The target is a DUF3997 domain-containing protein from Treponema denticola.

Target sequence, whose residues are cited without a prefix: MSDYLNVSDIPPEVLMYQYDDNFIVAKQKPRRYKEFNYTYNEGYKYSKGLDSEYYWIIKKKEKKNFGPLEYSQFIRLCDEFYVPENLRLN

Starting antibody Fv, with heavy (H:) and light (L:) chains each numbered sequentially: VH: QVKLVESGGGVVQPGRSLRLSCEASGFKLSRPWMHWVRQAPGKGLEWVAVISKSGSLQYYADSVKGRFTISRDNSKNTVFMQMDSLRAEDTAVYYCHRFRFRGDRLSSYWGQGTLVTVSS VL: DIQMTQSPSTLSASVGDRVTITCRASQFIFDQLAWYQQKPGKAPKLLIYKASKLESGVPSRFSGSGSETHFTLTISSLQPDDVATYYCQEYLNAAGTFGQGTKVEIK

Structure prediction before any mutation:
């Protein structure tokens, strides 16, 4: 399998992103859905609801992604993965 | 050698305050996230508070929010927890816990704990 | 908050038995789970992190598995030295929530 992950693998709306050879990181605001069933099918992943912003980390060489993340989870994982400070979106 | 030593525990009446200290040696405190974890007699482990390596982020268990404050003084290699408005349910052994990844490896060290007893 | 539900609360087994302890998270925590052993009067000791990685110096009869929300700790052949209380902990959230603990005893 030669697939690679990129920023389009992150659900919309991607508000900003940064990357290097090892990582893609992004801030995402989940789109609100008009239909009740679609919101419930995805809502369990968004721990603070759909009105909050979330973060994503893609580990490019491992072909793994982590998200949606709350800010504190994002920073802790950035520390764990050694994500460079200049990628950490503020 | 990595070592964590808690101090500041004791017996106090409800409503009073205590300040716990966790002095680190064998590593620079500015590197790891530092936690307080407590254990009431005969009970399980309960996470209480965490402070990020820079000190810019602090988080608390709901049971202690507004009453406990975690802080750090990296020049003294020490983490503190100011405990105000103490209640009987705060009675526990309080552990300082070092939590840090270095590459793929988690470094997890615990102090031996300091006992806080809150009773009339 | 992430809730960690650990089972069973107490487990009695014979020396040499295979022992399994489970932990469930109330939300996805990926592999951000640790297992600790605690003996009476002592601080907890790390056994496993990232769900399945064995800490240095821990006997190979200990293993961990699982991801996302369902995790297990296994002792392949219970030894007398394994009498202790075991805790899982998620560390995805800053809260670092622990399971309720499992006390393991020898029959």
């Amino acid at each position: 399998m030669s697939d690679y992950l990129n920023v389009s693998d992150i659900p919309p709306e991607v508000l900003m992103y940064q990357y290097d050879d090892n990582f893609i990181v992004a801030k995402q605001k989940p789109r609100r859905y008009k239909e009740f069933n679609y919101t419930y099918n995805e809502g369990y992943k968004y721990s603070k609801g759909l009105d909050s912003e979330y973060y994503w980390i893609i580990k490019k060489k491992e072909k793994k992604n982590f998200g949606p993340l709350e800010y504190s989870q994002f920073i802790r994982l950035c520390d764990e993965f050694y994500v460079p400070e200049n990628l950490r979106l503020n | 050698q990595v070592k964590l030593v808690e101090s500041g525990g004791g017996v106090v009446q409800p409503g009073r305050s205590l300040r716990l200290s966790c002095e680190a040696s064998g590593f620079k405190l500015s590197r790891p996230w530092m936690h307080w974890v407590r254990q009431a007699p005969g009970k399980g482990l309960e996470w209480v508070a965490v402070i990020s390596k820079s000190g810019s982020l602090q988080y608390y268990a709901d049971s202690v929010k507004g009453r406990f404050t975690i802080s750090r003084d990296n020049s003294k290699n020490t983490v503190f927890m100011q405990m105000d408005s103490l209640r009987a349910e705060d009675t526990a052994v309080y552990y300082c816990h070092r939590f840090r990844f270095r590459g793929d490896r988690l470094s997890s060290y615990w102090g031996q704990g300091t006992l806080v007893t809150v009773s009339s | 908050d992430i809730q960690m539900t650990q089972s069973p609360s107490t487990l009695s087994a014979s020396v040499g038995d295979r022992v399994t302890i489970t932990c469930r998270a109330s939300q996805f925590i990926f592999d951000q789970l640790a297992w600790y052993q605690q003996k009476p009067g002592k601080a907890p000791k790390l056994l496993i992190y990232k769900a399945s990685k064995l800490e240095s110096g821990v006997p190979s009869r200990f293993s961990g598995s699982g991801s996302e929300t369902h995790f297990t700790l296994t002792i392949s052949s219970l030894q007398p030295d394994d009498v202790a209380t075991y805790y899982c902990q998620e560390y995805l959230n800053a809260a670092g929530t622990f399971g309720q603990g499992t006390k393991v005893e020898i029959k």

All structures and outcomes here are computed rather than measured, with each comparison decided by scoring a predicted interface.

## Variant 1

H:K53R, L:F30V, L:Q32E and L:Y91E together weaken predicted binding relative to the starting Fv, which remains the parent sequence. The variant cannot be placed reliably on the target. In the parent, H:K53 forms a salt bridge with D79, L:F30 rests on F66, G67 and L69, L:Q32 hydrogen-bonds to R76 and E80, and L:Y91 lies against R76. Losing two aromatic rings and putting an acid beside E80 are plausible costs.

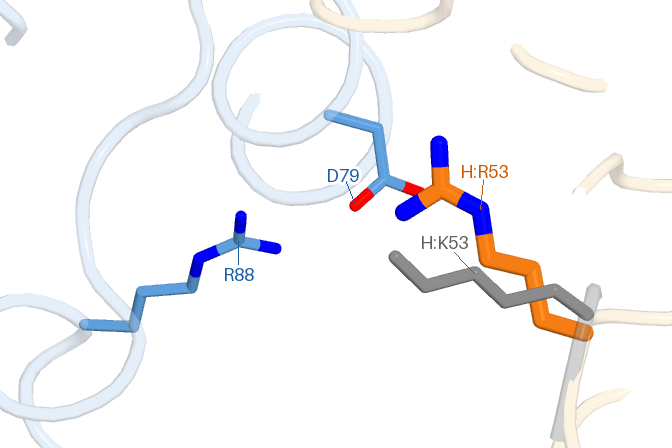
H:K53R overlaid on the parent pose near D79 and R88, with the old side chain gray, the new one orange and target residues blue. In every panel, a dashed line is a polar contact in that particular model; the description keeps to bonds found in a majority of the models.

## Variant 2

The combination of H:Y59L, H:F99H and L:L92P is inferior by the score, and its pose is uncertain. In the parent, H:Y59 contacts S72, H:F99 grazes R76, and L:L92 sits against Q73 and L77 of the same target helix. Proline may sacrifice that packing and distort CDR-L3, although its effect is not isolated.

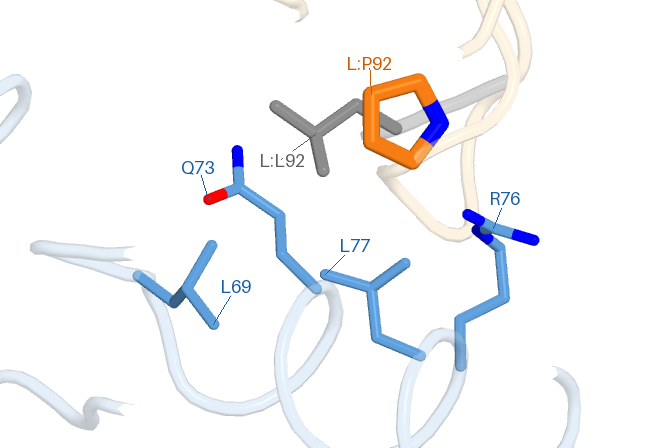
L:L92P overlaid on the parent pose, with L69, Q73, R76 and L77.

## Variant 3

Predicted binding is weaker with H:Y59F, H:F101Y and L:L92G. No dependable complex emerges. The heavy-chain substitutions remove a hydroxyl from the residue contacting S72 and add one to the ring contacting E80. Glycine is the more drastic change, deleting the side chain that covers Q73 and L77 and perhaps loosening the loop.

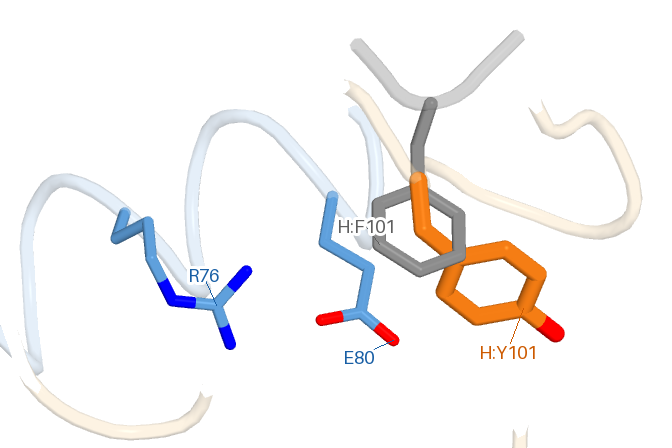
H:F101Y superimposed on the parent pose beside R76 and E80.

## Variant 4

H:G103M, L:Q32W and L:L92T give weaker predicted binding, with no well-defined pose. The parent's H:G103 bonds to Y82 through its backbone, in a conformation that methionine might disfavor. Tryptophan is unlikely to reproduce both hydrogen bonds of L:Q32, and threonine offers L77 less nonpolar surface than leucine.

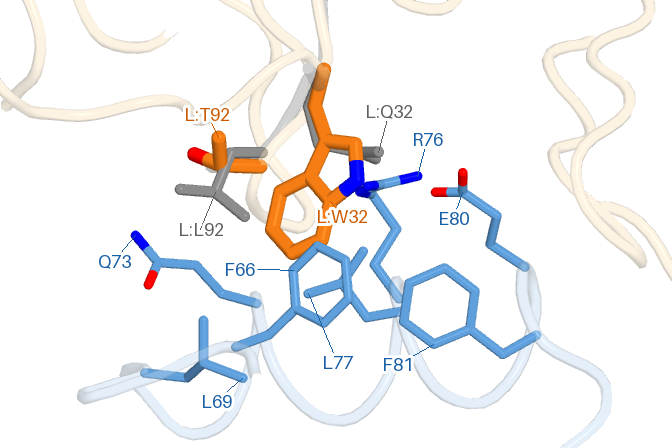
L:Q32W and L:L92T on the parent pose, with nearby residues including Q73, R76, L77 and E80.

## Variant 5

With H:F101N, H:R102L and L:N93L, the design is inferior by the score. The ring that meets E80 is removed, while the other two positions only brush Y82 and Q73 in the parent. Because the new pose is unreliable, the contacts do not identify a cause.

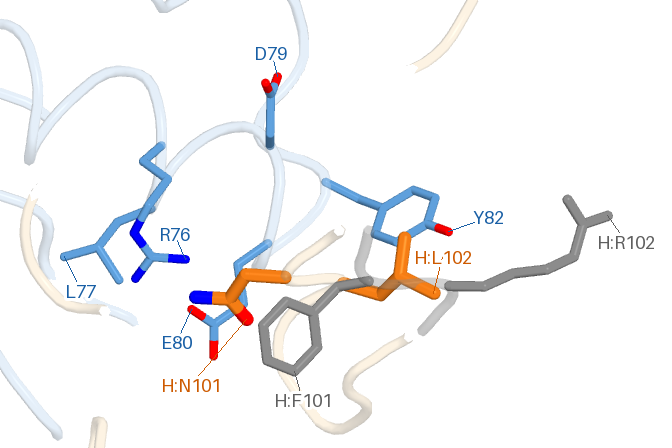
H:F101N and H:R102L on the parent pose, near R76, D79, E80 and Y82.

## Variant 6

Introducing L:F28W, L:Q32D and L:L92T weakens predicted binding and leaves the placement unresolved. L:F28 is peripheral, only skimming Y44. As in variant 1, an acid at L:32 may repel E80, and threonine may again cover Q73 and L77 less well.

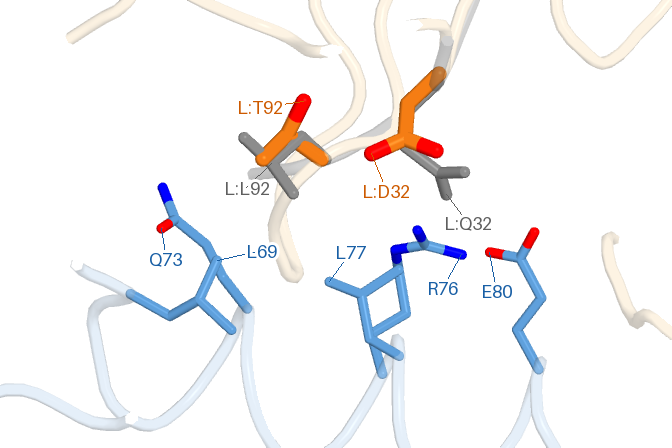
L:L92T and L:Q32D overlaid on the parent pose, with L69, Q73, R76, L77 and E80.

## Variant 7

The set H:K53R, H:G55R, H:F101L and L:S52N is inferior by the score, so the starting Fv is still the parent sequence. Neither H:G55 nor L:S52 has a steady target contact. This suggests a disturbance of the D79 salt bridge or the packing against E80, but the variant's pose is too uncertain to confirm either.

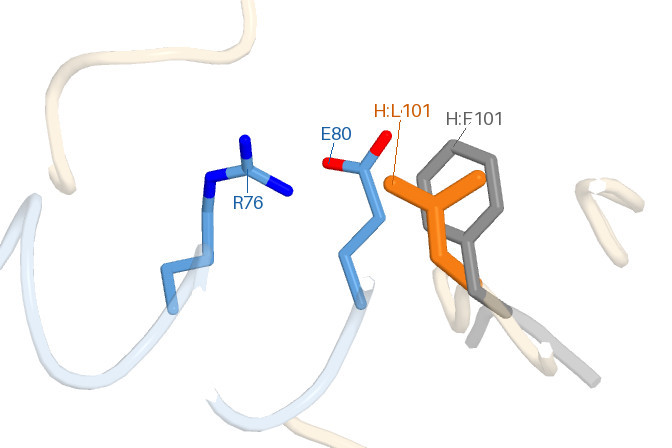
H:F101L superimposed on the parent pose beside R76 and E80.

## Variant 8

Predicted binding is stronger with H:F101N, L:F30Y and L:Q32H, and all three enter the parent sequence. H:N101 stays against E80 and adds a hydrogen bond that phenylalanine's side chain cannot make. L:Y30 keeps the F66 contact and exchanges packing on G67 and L69 for a hydrogen bond to the G67 backbone. L:H32 lies against L77 and E80, retaining the bond to E80 but not the one to R76.

Elsewhere, H:R102 engages Y82 and the D79 backbone, and H:G103 gains a backbone-to-backbone bond with E80, while L:Y91 loses its backbone bond to R76. Better polar pairing around E80 may explain the gain. H:F101N also occurs in variant 5, however, so it does not guarantee one.

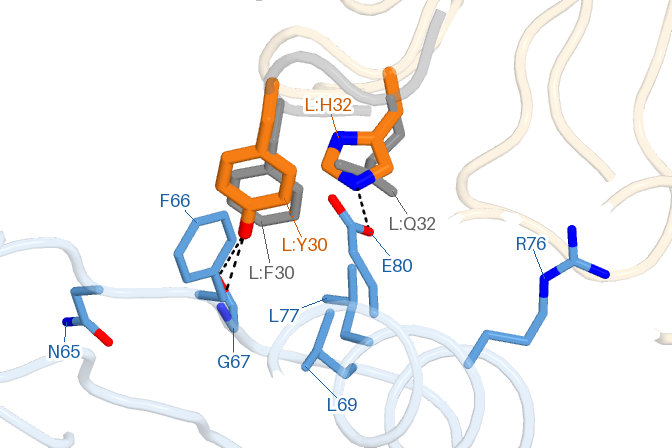
L:F30Y and L:Q32H, with surrounding residues including F66, G67, L77 and E80.

## Variant 9

H:F99M, H:R102D and L:H32Y make predicted binding far weaker than that of the new parent, and no trustworthy pose results. Aspartate at H:102 probably forfeits arginine's contacts with D79 and Y82 while bringing negative charge toward D79 and E80. The changes at H:F99, which lightly touches R76, and L:H32, which bonds to E80, could also contribute.

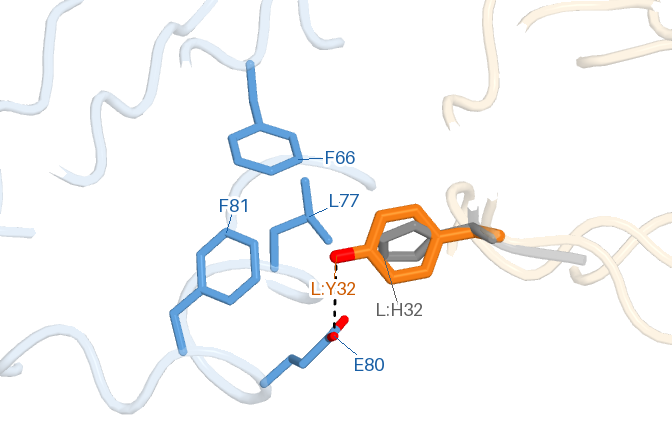
L:H32Y with F66, L77, E80 and F81.

## Variant 10

The combination of H:G55R, L:N93D and L:G96T is far superior by the score and becomes the parent sequence. Where L:N93 hydrogen-bonds only to Q73, L:D93 bonds to both S72 and Q73 and packs against Q73. Neighboring L:A94 gains a backbone-to-backbone bond with S72, although H:W33 loses its packing against R76.

Aspartate is a good hydrogen-bond acceptor for the first turn of a helix, which may outweigh its proximity to the like-charged E70. H:55 and L:96 make no steady target contact before or after, but indirect effects from them cannot be excluded.

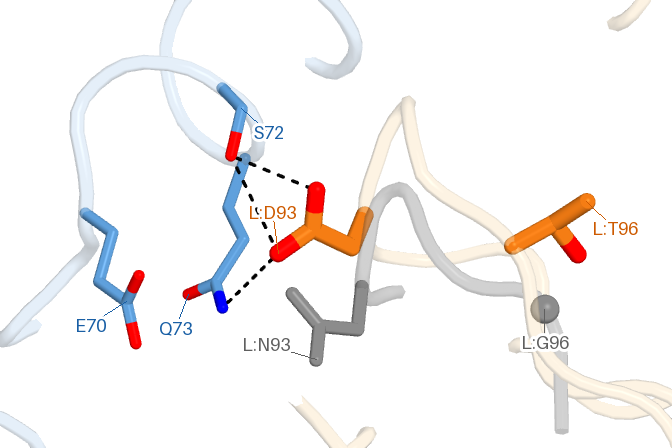
L:N93D and L:G96T with E70, S72 and Q73.

## Variant 11

H:Q58I, H:R102E, L:H32Y and L:A95R strengthen predicted binding and are carried forward. Unlike the alanine it replaces, L:R95 reaches the target, forming a salt bridge with E70 and a hydrogen bond to S72, despite lying near the positive K48. L:Q27 also gains a bond to Q73. L:Y32 preserves histidine's contacts with L77 and E80, and H:58 remains out of steady contact.

H:E102 gives up the contacts with D79 and Y82, H:G103 loses its bond to E80, and H:L57 leaves Y71. The new light-chain interactions plausibly outweigh these losses. L:H32Y and an acid at H:102 both appear in variant 9, which casts suspicion on H:F99M there, though the acid and the background differ.

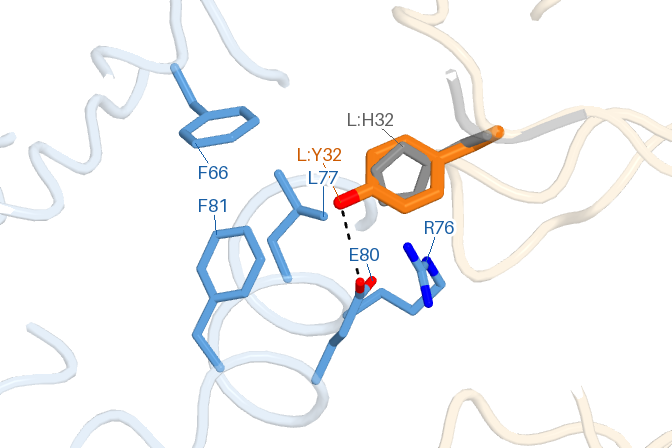
L:H32Y with F66, R76, L77, E80 and F81.

## Variant 12

With H:R31K, H:L57I and H:N101L, predicted binding is about the same, and the parent sequence is retained. H:K31 loses arginine's hydrogen bond to Y82, H:I57 maintains contact with I75, and H:L101 rests on E80 without bonding to it. Meanwhile, L:F28 meets K45, and L:R95 is no longer close to K48. The two lost bonds are either minor or offset by these shifts.

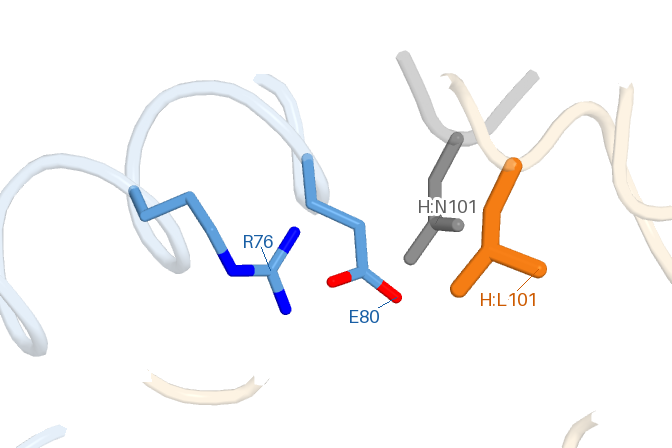
H:N101L beside R76 and E80.

## Variant 13

The set H:Y59N, L:Q27V, L:Y32K and L:R95S is far inferior by the score. Three positions disengage: H:59 from S72, L:27 from S47 and Q73, and L:95 from E70 and S72. L:D93 also loses its packing on S72, and L:A94 its backbone bond, while H:L57 shifts from I75 to S72. L:K32 forms a salt bridge with E80 but abandons L77 and lies near the positive R76.

Renewed contacts from H:E102 to Y82 and from H:G103 to E80 do not compensate. Erosion of the network around S72 is a likely contributor to the decline.

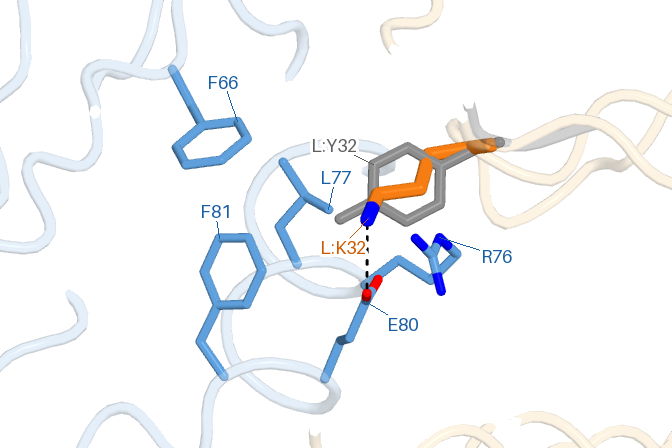
L:Y32K with F66, R76, L77, E80 and F81.

## Variant 14

Predicted binding is weaker with H:R31N, H:N101L and L:R95A. The heavy-chain substitutions remove hydrogen bonds to Y82 and E80, and L:A95 no longer reaches E70 or S72. Variant 12 tolerates the same heavy-chain contact losses, so removal of L:R95 is the likeliest cause, although the comparison does not strictly isolate it.

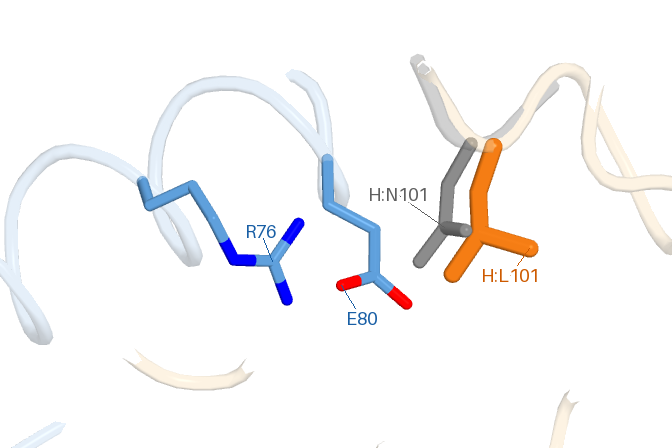
H:N101L shown with R76 and E80.

## Variant 15

L:Y30L, L:Y32N and L:D93N give far weaker predicted binding and are not kept. The complex cannot be modelled with confidence. Leucine lacks the hydroxyl for bonding to G67, asparagine at L:32 offers less surface to L77 and E80, and L:D93N reverses a substitution associated with the S72 network. Any of these could contribute.

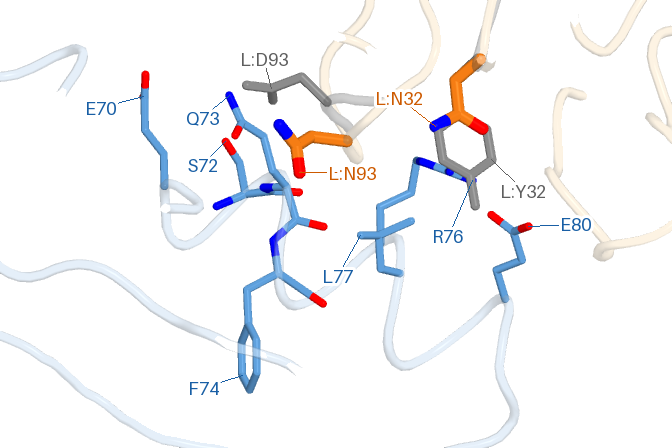
L:D93N and L:Y32N on the parent pose, near E70, S72, Q73, L77 and E80.

## Final design and target preferences

Variant 11 is the best design overall, with far stronger predicted binding than the starting Fv and a confidently modelled interface. It carries H:G55R, H:Q58I, H:F101N, H:R102E, L:F30Y, L:Q32Y, L:N93D, L:A95R and L:G96T.

Final sequence: VH: QVKLVESGGGVVQPGRSLRLSCEASGFKLSRPWMHWVRQAPGKGLEWVAVISKSRSLIYYADSVKGRFTISRDNSKNTVFMQMDSLRAEDTAVYYCHRFRNEGDRLSSYWGQGTLVTVSS VL: DIQMTQSPSTLSASVGDRVTITCRASQFIYDYLAWYQQKPGKAPKLLIYKASKLESGVPSRFSGSGSETHFTLTISSLQPDDVATYYCQEYLDARTTFGQGTKVEIK

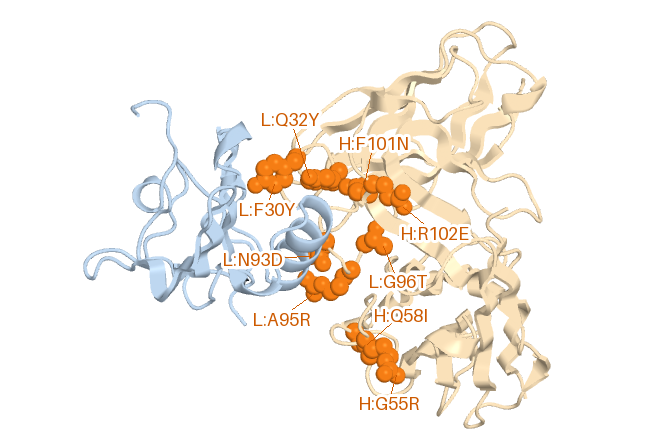
The final complex, with the target pale blue, the binder pale orange and side chains that differ from the start as orange spheres.

The predictions favor a binder that follows the target helix from Y71 to F81, with a polar network at its beginning. There, they favor aspartate at L:93 for S72 and Q73 and arginine at L:95 for E70 and S72, supported by L:Q27, H:Y59 and the L:A94 backbone. Farther along, they favor leucine at L:92 against Q73 and L77, and a hydrogen-bonding ring at L:32, histidine or tyrosine, across L77 and E80. Tyrosine at L:30 suits F66 and the G67 backbone. H:W33 and H:L57 cover I75, with H:W33 also bonding to D79, and the backbones of L:Y91 and L:L92 hold R76. The hydrogen bonds from H:R31 and H:N101 appear more dispensable.

The predictions disfavor designs with acids, lysine, asparagine or tryptophan at L:32, aliphatic residues at L:30, small residues in place of L:R95, or replacements of L:L92, H:Y59 or H:F99. Every variant combines several substitutions, so each of these preferences is an inference from grouped changes.